# Nanobody design against an Acidobacterium Hpt domain-containing protein

Target, an Hpt domain-containing protein from Acidobacterium: MALDDEKLATIQIKLDAIWKASKPALLERLATLESSCGEWLDHPENEDARQTAHDAAHKLAGVLGTFGLARGSQIASEIERIVSTPGHEPLPQMPHLLAELREMIVVKQ

Starting nanobody, numbered sequentially along the chain: QVQLQESGGGLVQPGGSLRLSCAASGSILRLLAMGWYRQAPGKQREQVATITSKGGTIYADSVKGRFTISRDNAKNTVYLQMNSLKPEDTAVYYCNAFVLLRSGRYVNSWGQGTQVTVSS

Structure prediction before any mutation:
């Protein structure tokens, strides 16, 4: 409806502002995920790195859908699954998943 | 701090072959992985192939048996040999690298992309 269009535009401006305010913290969590995954790929026995990656991936998976990044949430969930098993050898898709996730977050305006 | 330069794209007929290259340069302490994504018009970017510093590889199901990823560690370069090309392979192909910088930070870097067009 025409009246709802004006309110929808106002709501969209507010949602954009919430995203812009949240994006730096999300990028920081992504940087933590990248660093912990890199450390784990280099040193698969590093359980602190694996657990840090797990926690960061879990939190990203839970929040990205809220900002309309359903694909980003799916990628984060796949990373979480990869890092969930102690002692499991890192899989070669990990670097590509990280790259795709960063792209999703960075390109959203 | 990392620059990726793709090359080797072009126009080719179905059944043909192309070889893509991607050279990484910059403040690189260790390259943990390099690989390729592609994005077709109107579609989401998808993984094509990855190779890790330890030699592990993974391929998208749609390219298995037709594409081969390889790397030259001395040149920090990855190659994608694309055989038996199909119109469905038409896309911009992007190089990606996961890198430990000399600063101690782990980063992902993207190339600018190279166009591959497969048309009859």
């Amino acid at each position: 409806m025409a009246l709802d269009d004006e309110k929808l535009a106002t709501i969209q401006i507010k949602l954009d502002a919430i995203w812009k305010a949240s994006k730096p913290a999300l990028l920081e969590r992504l940087a933590t995920l990248e660093s912990s995954c890199g450390e784990w790929l280099d040193h698969p026995e590093n359980e602190d790195a694996r657990q840090t990656a797990h926690d960061a991936a879990h939190k990203l998976a839970g929040v990205l859908g809220t900002f309309g990044l359903a694909r980003g949430s799916q990628i984060a969930s796949e990373i979480e699954r990869i890092v969930s098993t102690p002692g499991h050898e890192p899989l070669p898709q990990m670097p590509h998943l990280l790259a795709e996730l960063r792209e999703m977050i960075v390109v959203k305006q | 701090q990392v620059q990726l330069q793709e090359s080797g794209g072009g126009l080719v007929q179905p059944g043909g072959s192309l070889r893509l290259s991607c050279a990484a340069s910059g403040s690189i302490l260790r390259l943990l992985a390099m690989g390729w994504y592609r994005q077709a018009p109107g579609k989401q970017r998808e993984q094509v192939a990855t190779i890790t510093s330890k030699g592990g590889t993974i391929y998208a199901d749609s390219v298995k048996g037709r594409f081969t990823i390889s790397r030259d560690n001395a040149k920090n370069t990855v190659y994608l040999q694309m055989n038996s090309l199909k119109p469905e392979d038409t896309a911009v192909y992007y190089c990606n690298a996961f890198v430990l910088l000399r600063s101690g930070r782990y980063v992902n870097s993207w190339g600018q992309g190279t166009q591959v067009t497969v048309s009859s």

Every structure and every change in binding described here came from prediction, not measurement.

## Step 1: G56→R

The substitution G56→R, in the binder's CDR2, came out level with the starting design in the prediction and was not kept. Glycine had only grazed target P92, whereas arginine reached target E89. Elsewhere, binder K54 engaged target D42, while binder Y106 met target E34 but lost its hydrogen bond to D42. The rearrangement brought no net gain.

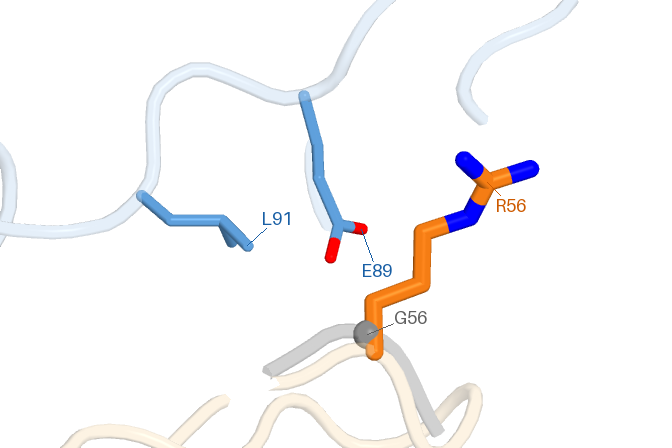
G56→R near target E89 and L91, with the old binder laid onto the new pose, the old side chain in gray, the new one in orange and target residues in blue. These views use one predicted model apiece and draw its polar contacts as dashes; a bond that most other predictions lack is treated as absent in the text.

## Step 2: T57→M

The predicted effect of T57→M, also in CDR2, was neutral. Threonine and methionine both made only glancing contact with target P92, so the longer, more hydrophobic side chain apparently found nothing more to cover. The starting design remained the current lead.

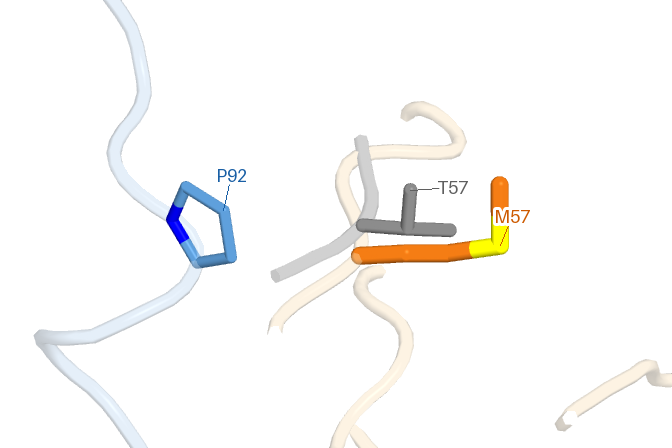
Binder T57→M beside target P92.

## Step 3: I58→G

I58→G in CDR2 came out ahead in the prediction and became the current lead. Isoleucine had rested against target P92 and Q93, while glycine scarcely reached P92. In exchange, binder T50 settled against P92, and binder K54 contacted target D42 and hydrogen-bonded to its backbone, although binder Y106 lost its bond to D42. Removing the branched side chain may have let the rest of the loop sit more comfortably on the target.

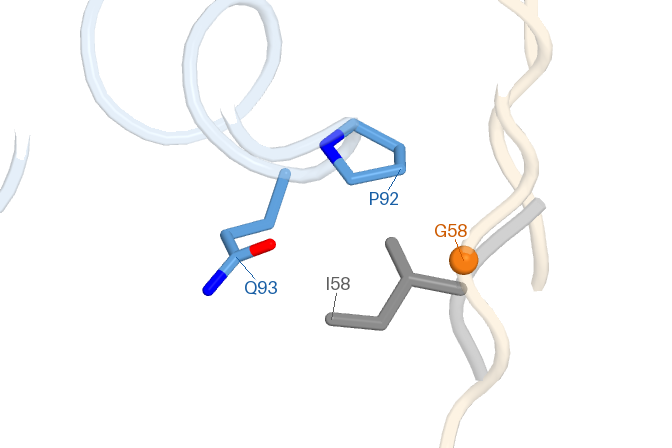
Binder I58→G with target P92 and Q93.

## Step 4: A33→M

In CDR1, A33→M had a negative predicted effect, and alanine stayed. Its methyl group had lain against target P95. The methionine variant could not be placed reliably, so its contacts offered no explanation, though there may have been too little room for a long side chain.

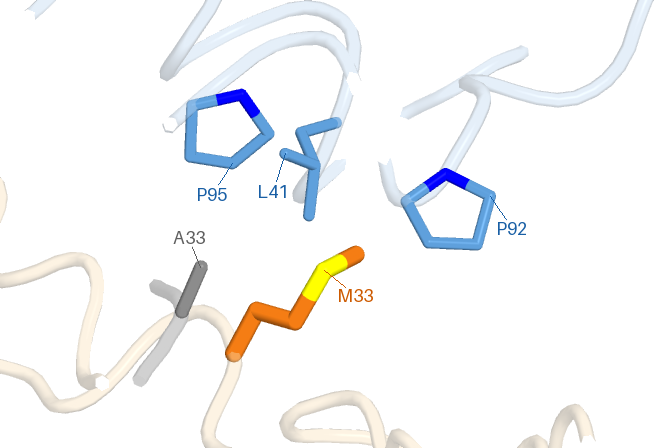
Binder A33→M among target L41, P92 and P95.

## Step 5: N108→H

The predicted effect of N108→H in CDR3 was strongly positive, and the substitution joined G58 in the current lead. Asparagine had touched only target A99. Histidine kept that contact, extended to target L98 and R102, and hydrogen-bonded to target E34. A salt bridge between binder R45 and target E103, seen in the starting design, also returned. The imidazole ring probably suited this partly hydrophobic, partly charged patch because it combines a flat face with nitrogens able to form hydrogen bonds.

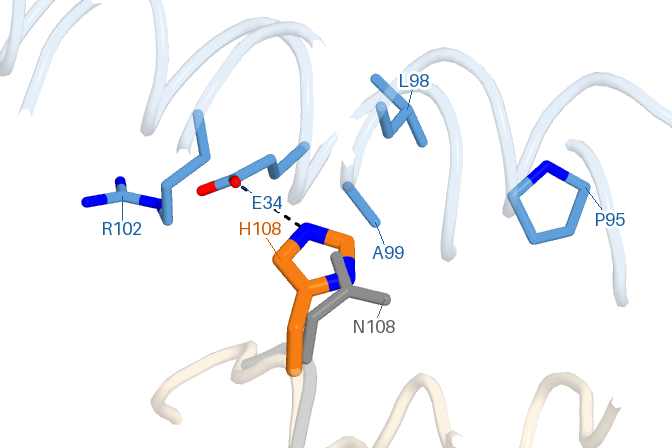
Binder N108→H with target E34, P95, L98, A99 and R102.

## Step 6: Y106→D

With Y106→D in CDR3, the design came out far behind the current lead in the prediction and was dropped. Tyrosine had lain along target E34, S35 and G38, and aspartate no longer reached G38. A glycine in a helix leaves a shallow surface that an aromatic ring can cover. Losing that cover probably hurt, as may placing a negative charge beside E34.

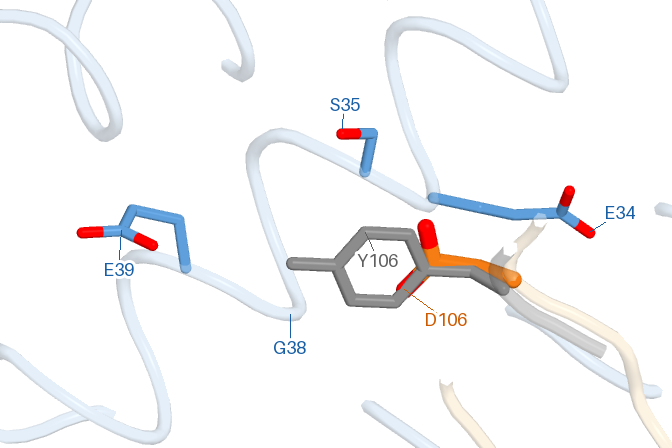
Binder Y106→D beside target E34, S35, G38 and E39.

## Step 7: Y106→K

Y106→K put the opposite charge at the same position, and its predicted effect was also strongly negative. Lysine touched target S35 and G38 and hydrogen-bonded to the side chain and backbone of S35, but gave up the contact with target E34. Binder H108 also lost its bond to E34 and its contact with target R102. Since both charges fared badly, the aromatic ring seemed to matter more than charge, and Y106 was retained.

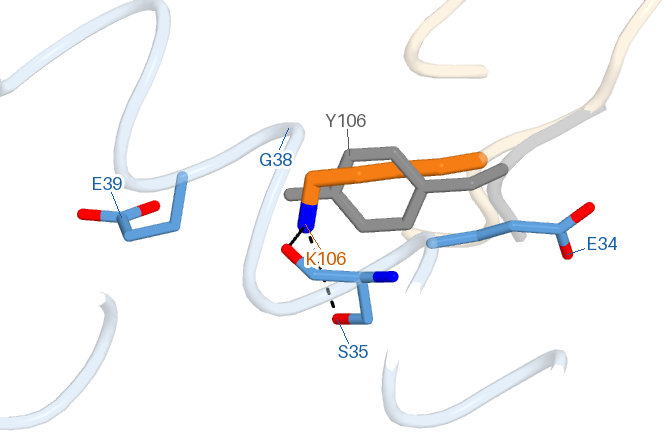
Binder Y106→K beside target E34, S35, G38 and E39.

## Step 8: H108→V

H108→V in CDR3 finished far behind in the prediction and was set aside. Valine held on to target A99 but lost the hydrogen bond to target E34 and the contacts with L98 and R102, consistent with a short, nonpolar side chain. A new hydrogen bond from binder T50 to the backbone of target P92 did not compensate.

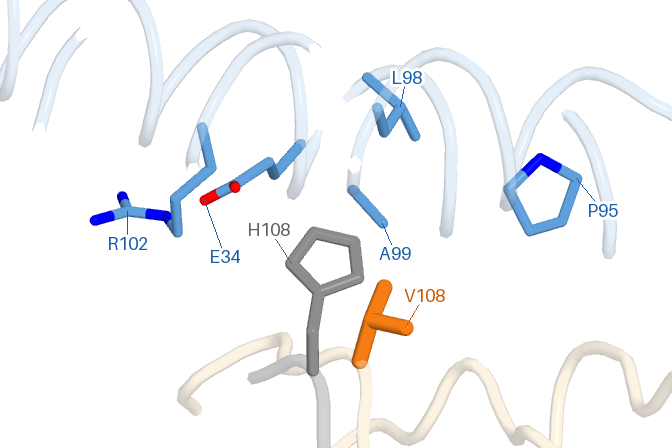
Binder H108→V with target E34, P95, L98, A99 and R102.

## Step 9: K54→R

K54→R in CDR2 had a positive predicted effect and was carried forward with G58 and H108. Lysine had touched target D42 and hydrogen-bonded to its backbone. Arginine lost that bond but stayed against D42 and also reached target P44 in the adjoining loop. Its broad guanidinium group may have covered more surface while preserving a positive charge near the acidic D42.

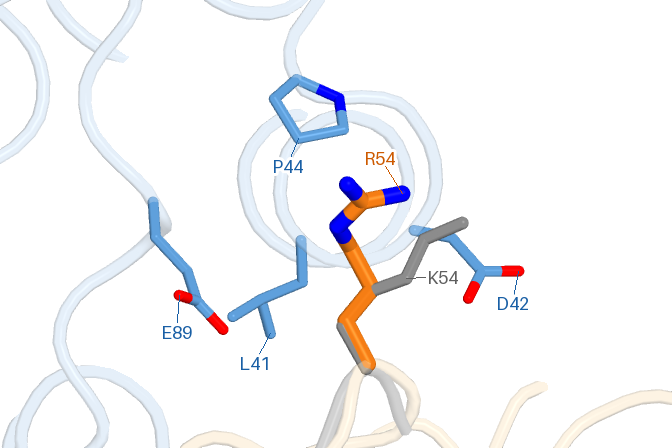
Binder K54→R near target L41, D42, P44 and E89.

## Step 10: F98→I

The prediction put F98→I, in CDR3, far behind the current lead, which stayed unchanged. Phenylalanine had bridged two helical stretches of the target, touching E34, G38 and L41 on one and P95 and L98 on the other. No dependable binding geometry emerged for isoleucine, so it could only be inferred that the smaller, branched side chain failed to fill this space.

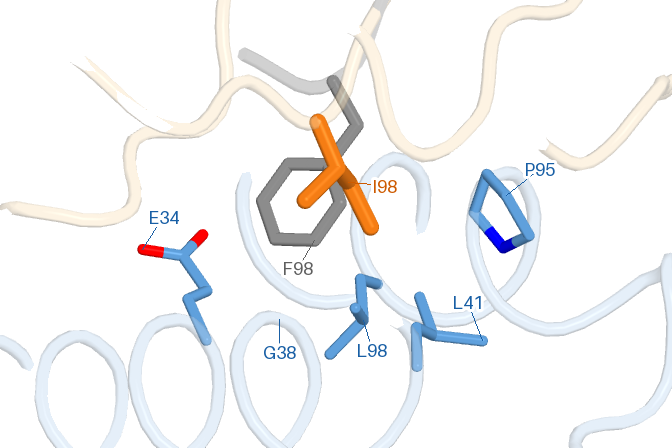
Binder F98→I among target E34, G38, L41, P95 and L98.

## Step 11: F98→L

For F98→L, the predicted effect was again strongly negative, and phenylalanine was kept. The placement of this variant was also too uncertain for its contacts to be read. Leucine and isoleucine are both hydrophobic but branch differently, so the shared outcome suggested that spanning the target from G38 to L98 depended on the size and flatness of the ring.

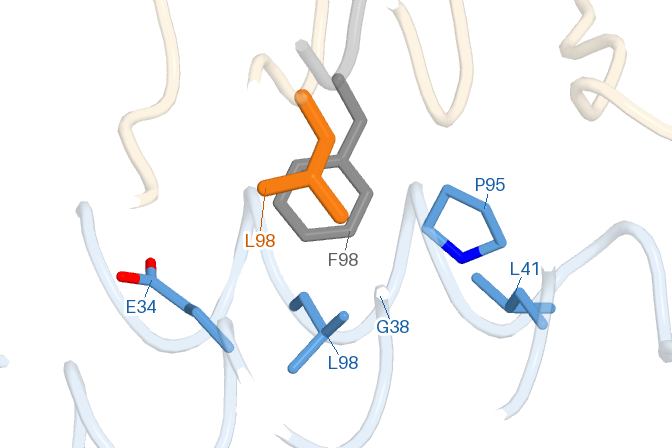
Binder F98→L among target E34, G38, L41, P95 and L98.

## Step 12: H108→Y

H108→Y came out far behind in the prediction and was not adopted. Tyrosine preserved the contacts with target L98 and A99, but neither the hydrogen bond to target E34 nor the contact with R102. An aromatic ring alone was apparently insufficient, perhaps because tyrosine carries its hydrogen-bonding group much farther out than histidine does.

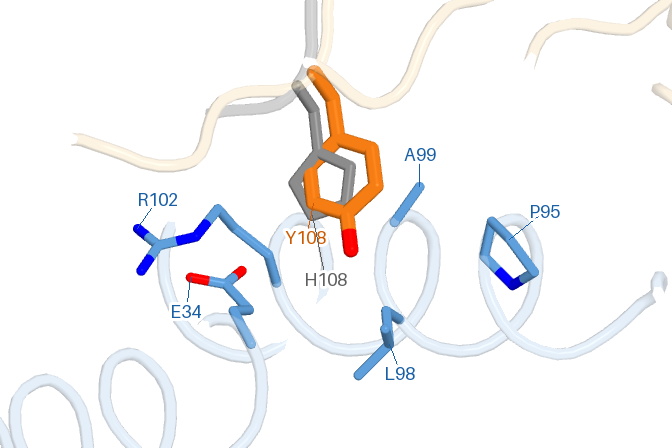
Binder H108→Y with target E34, P95, L98, A99 and R102.

## Step 13: H108→V

Repeated on the current lead, which now carried R54, H108→V once more had a large negative predicted effect and was discarded. Of histidine's partners, valine again kept only target A99. This time binder Y37 lost its hydrogen bond to target H96, binder Q47 lost contact with H96, and binder F98 no longer met target E34, while binder T50 gained contact with target P92. The disturbance thus appeared to spread to the framework.

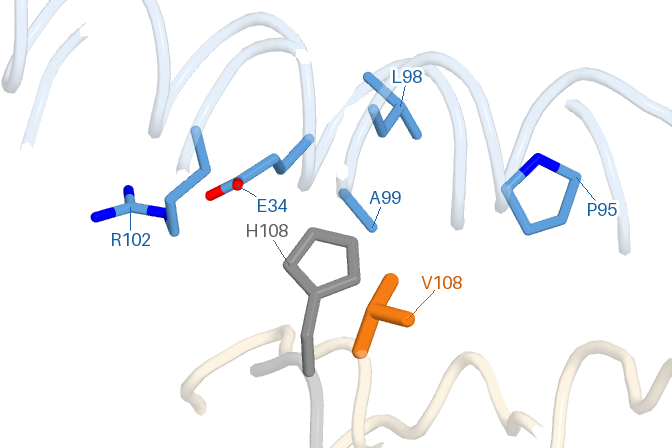
Binder H108→V shown with target E34, P95, L98, A99 and R102.

## Step 14: H108→N

Restoring the original residue with H108→N left the design far behind in the prediction, so histidine stayed. Asparagine touched target A99 without engaging E34, L98 or R102. No contacts changed elsewhere, which suggested that the gain in step 5 came mainly from histidine's own interactions rather than the accompanying salt bridge.

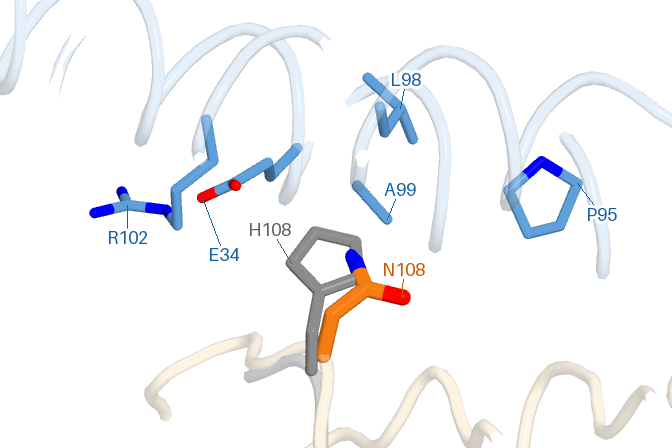
Binder H108→N with target E34, P95, L98, A99 and R102.

## Step 15: S53→H

The predicted effect of S53→H in CDR2 was negative, and serine was retained. Both residues hydrogen-bonded to target D42. Histidine also pressed against D42, but the neighboring binder R54 lost its own contact there. The larger ring may have competed with arginine for the same space.

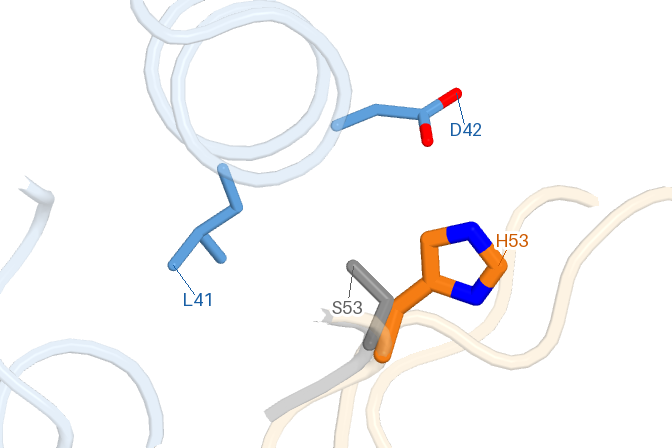
Binder S53→H beside target L41 and D42.

## Step 16: H108→L

H108→L fell far behind the current lead in the prediction and was not kept. Leucine reached only target A99, giving up E34, L98 and R102. Binder Y37 also lost its hydrogen bond to target H96, and binder Q47 its contact there. Like valine, tyrosine and asparagine, leucine lacked the bond to E34 and the contact with R102, making these the likeliest source of histidine's advantage.

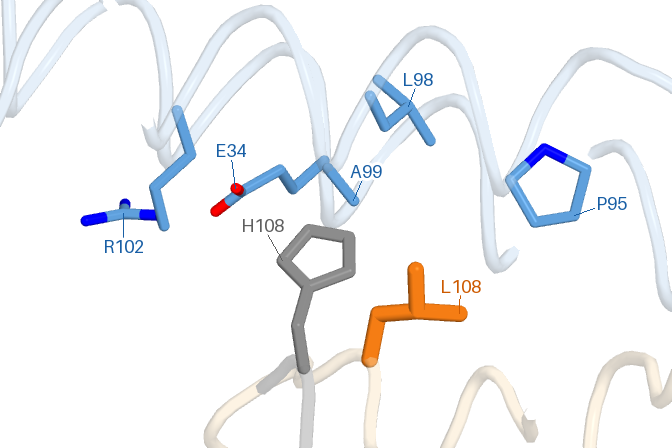
Binder H108→L with target E34, P95, L98, A99 and R102.

## Step 17: G56→Y

G56→Y in CDR2 made no appreciable difference in the prediction, and the current lead stood. Glycine had brushed target P92, and tyrosine merely skimmed target H88 and P92. Together with the neutral arginine in step 1, this pointed to a tolerant position at the rim of the interface.

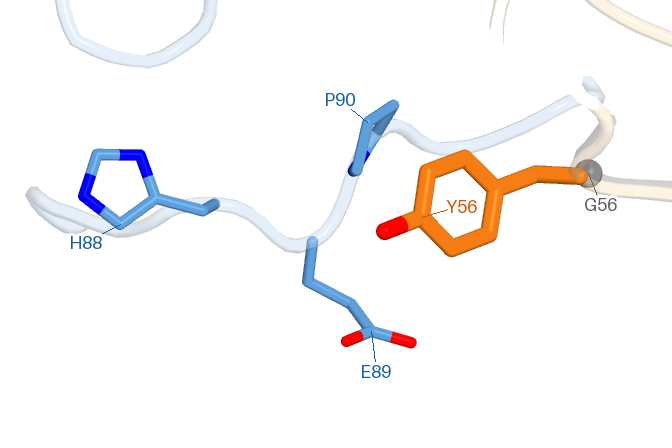
Binder G56→Y near target H88, E89 and P90.

## The final design and what the target favored

The best design carried I58→G, N108→H and K54→R. It came out far ahead of the starting nanobody in the prediction, and its interface was modelled with confidence.

Final sequence: QVQLQESGGGLVQPGGSLRLSCAASGSILRLLAMGWYRQAPGKQREQVATITSRGGTGYADSVKGRFTISRDNAKNTVYLQMNSLKPEDTAVYYCNAFVLLRSGRYVHSWGQGTQVTVSS

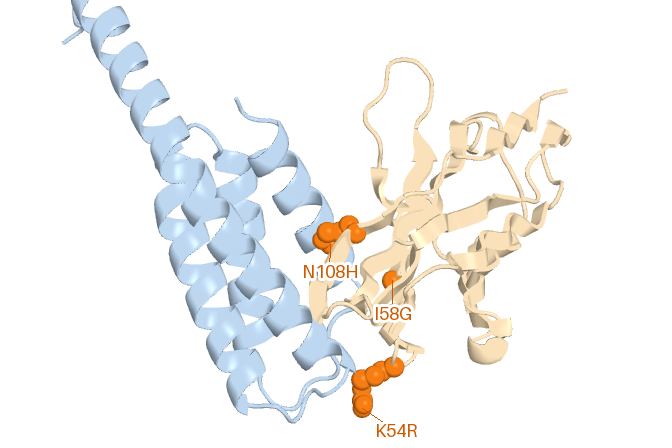
The whole final complex, with the target in pale blue, the binder in pale orange and the side chains that differ from the start as orange spheres.

The predictions favored ring-bearing side chains in CDR3, laid across the target's helices. At binder position 98 they preferred phenylalanine, spanning target E34, G38, L41, P95 and L98. At 106 they preferred tyrosine, covering target E34, S35 and G38. At 108 they preferred histidine, bonded to target E34 and resting against L98, A99 and R102.

Around that core, they favored a polar, positively charged cluster at target D42: a salt bridge from binder R30, a hydrogen bond from the small S53, and R54 extending to target P44. Small residues did better at binder position 33, against target P95, and at 58, near target P92. Binder Y37 and Q47 met target H96, binder L32 met target G38 and D42, and binder T52 met target P92, but these positions, like R30, were never varied.

The substitutions to avoid, by these predictions, were branched aliphatic residues at binder position 98, charged residues at 106, every tested replacement for H108, and added bulk at 33 or 53. Larger side chains at 56 and 57 were tolerated but brought no predicted gain in binding.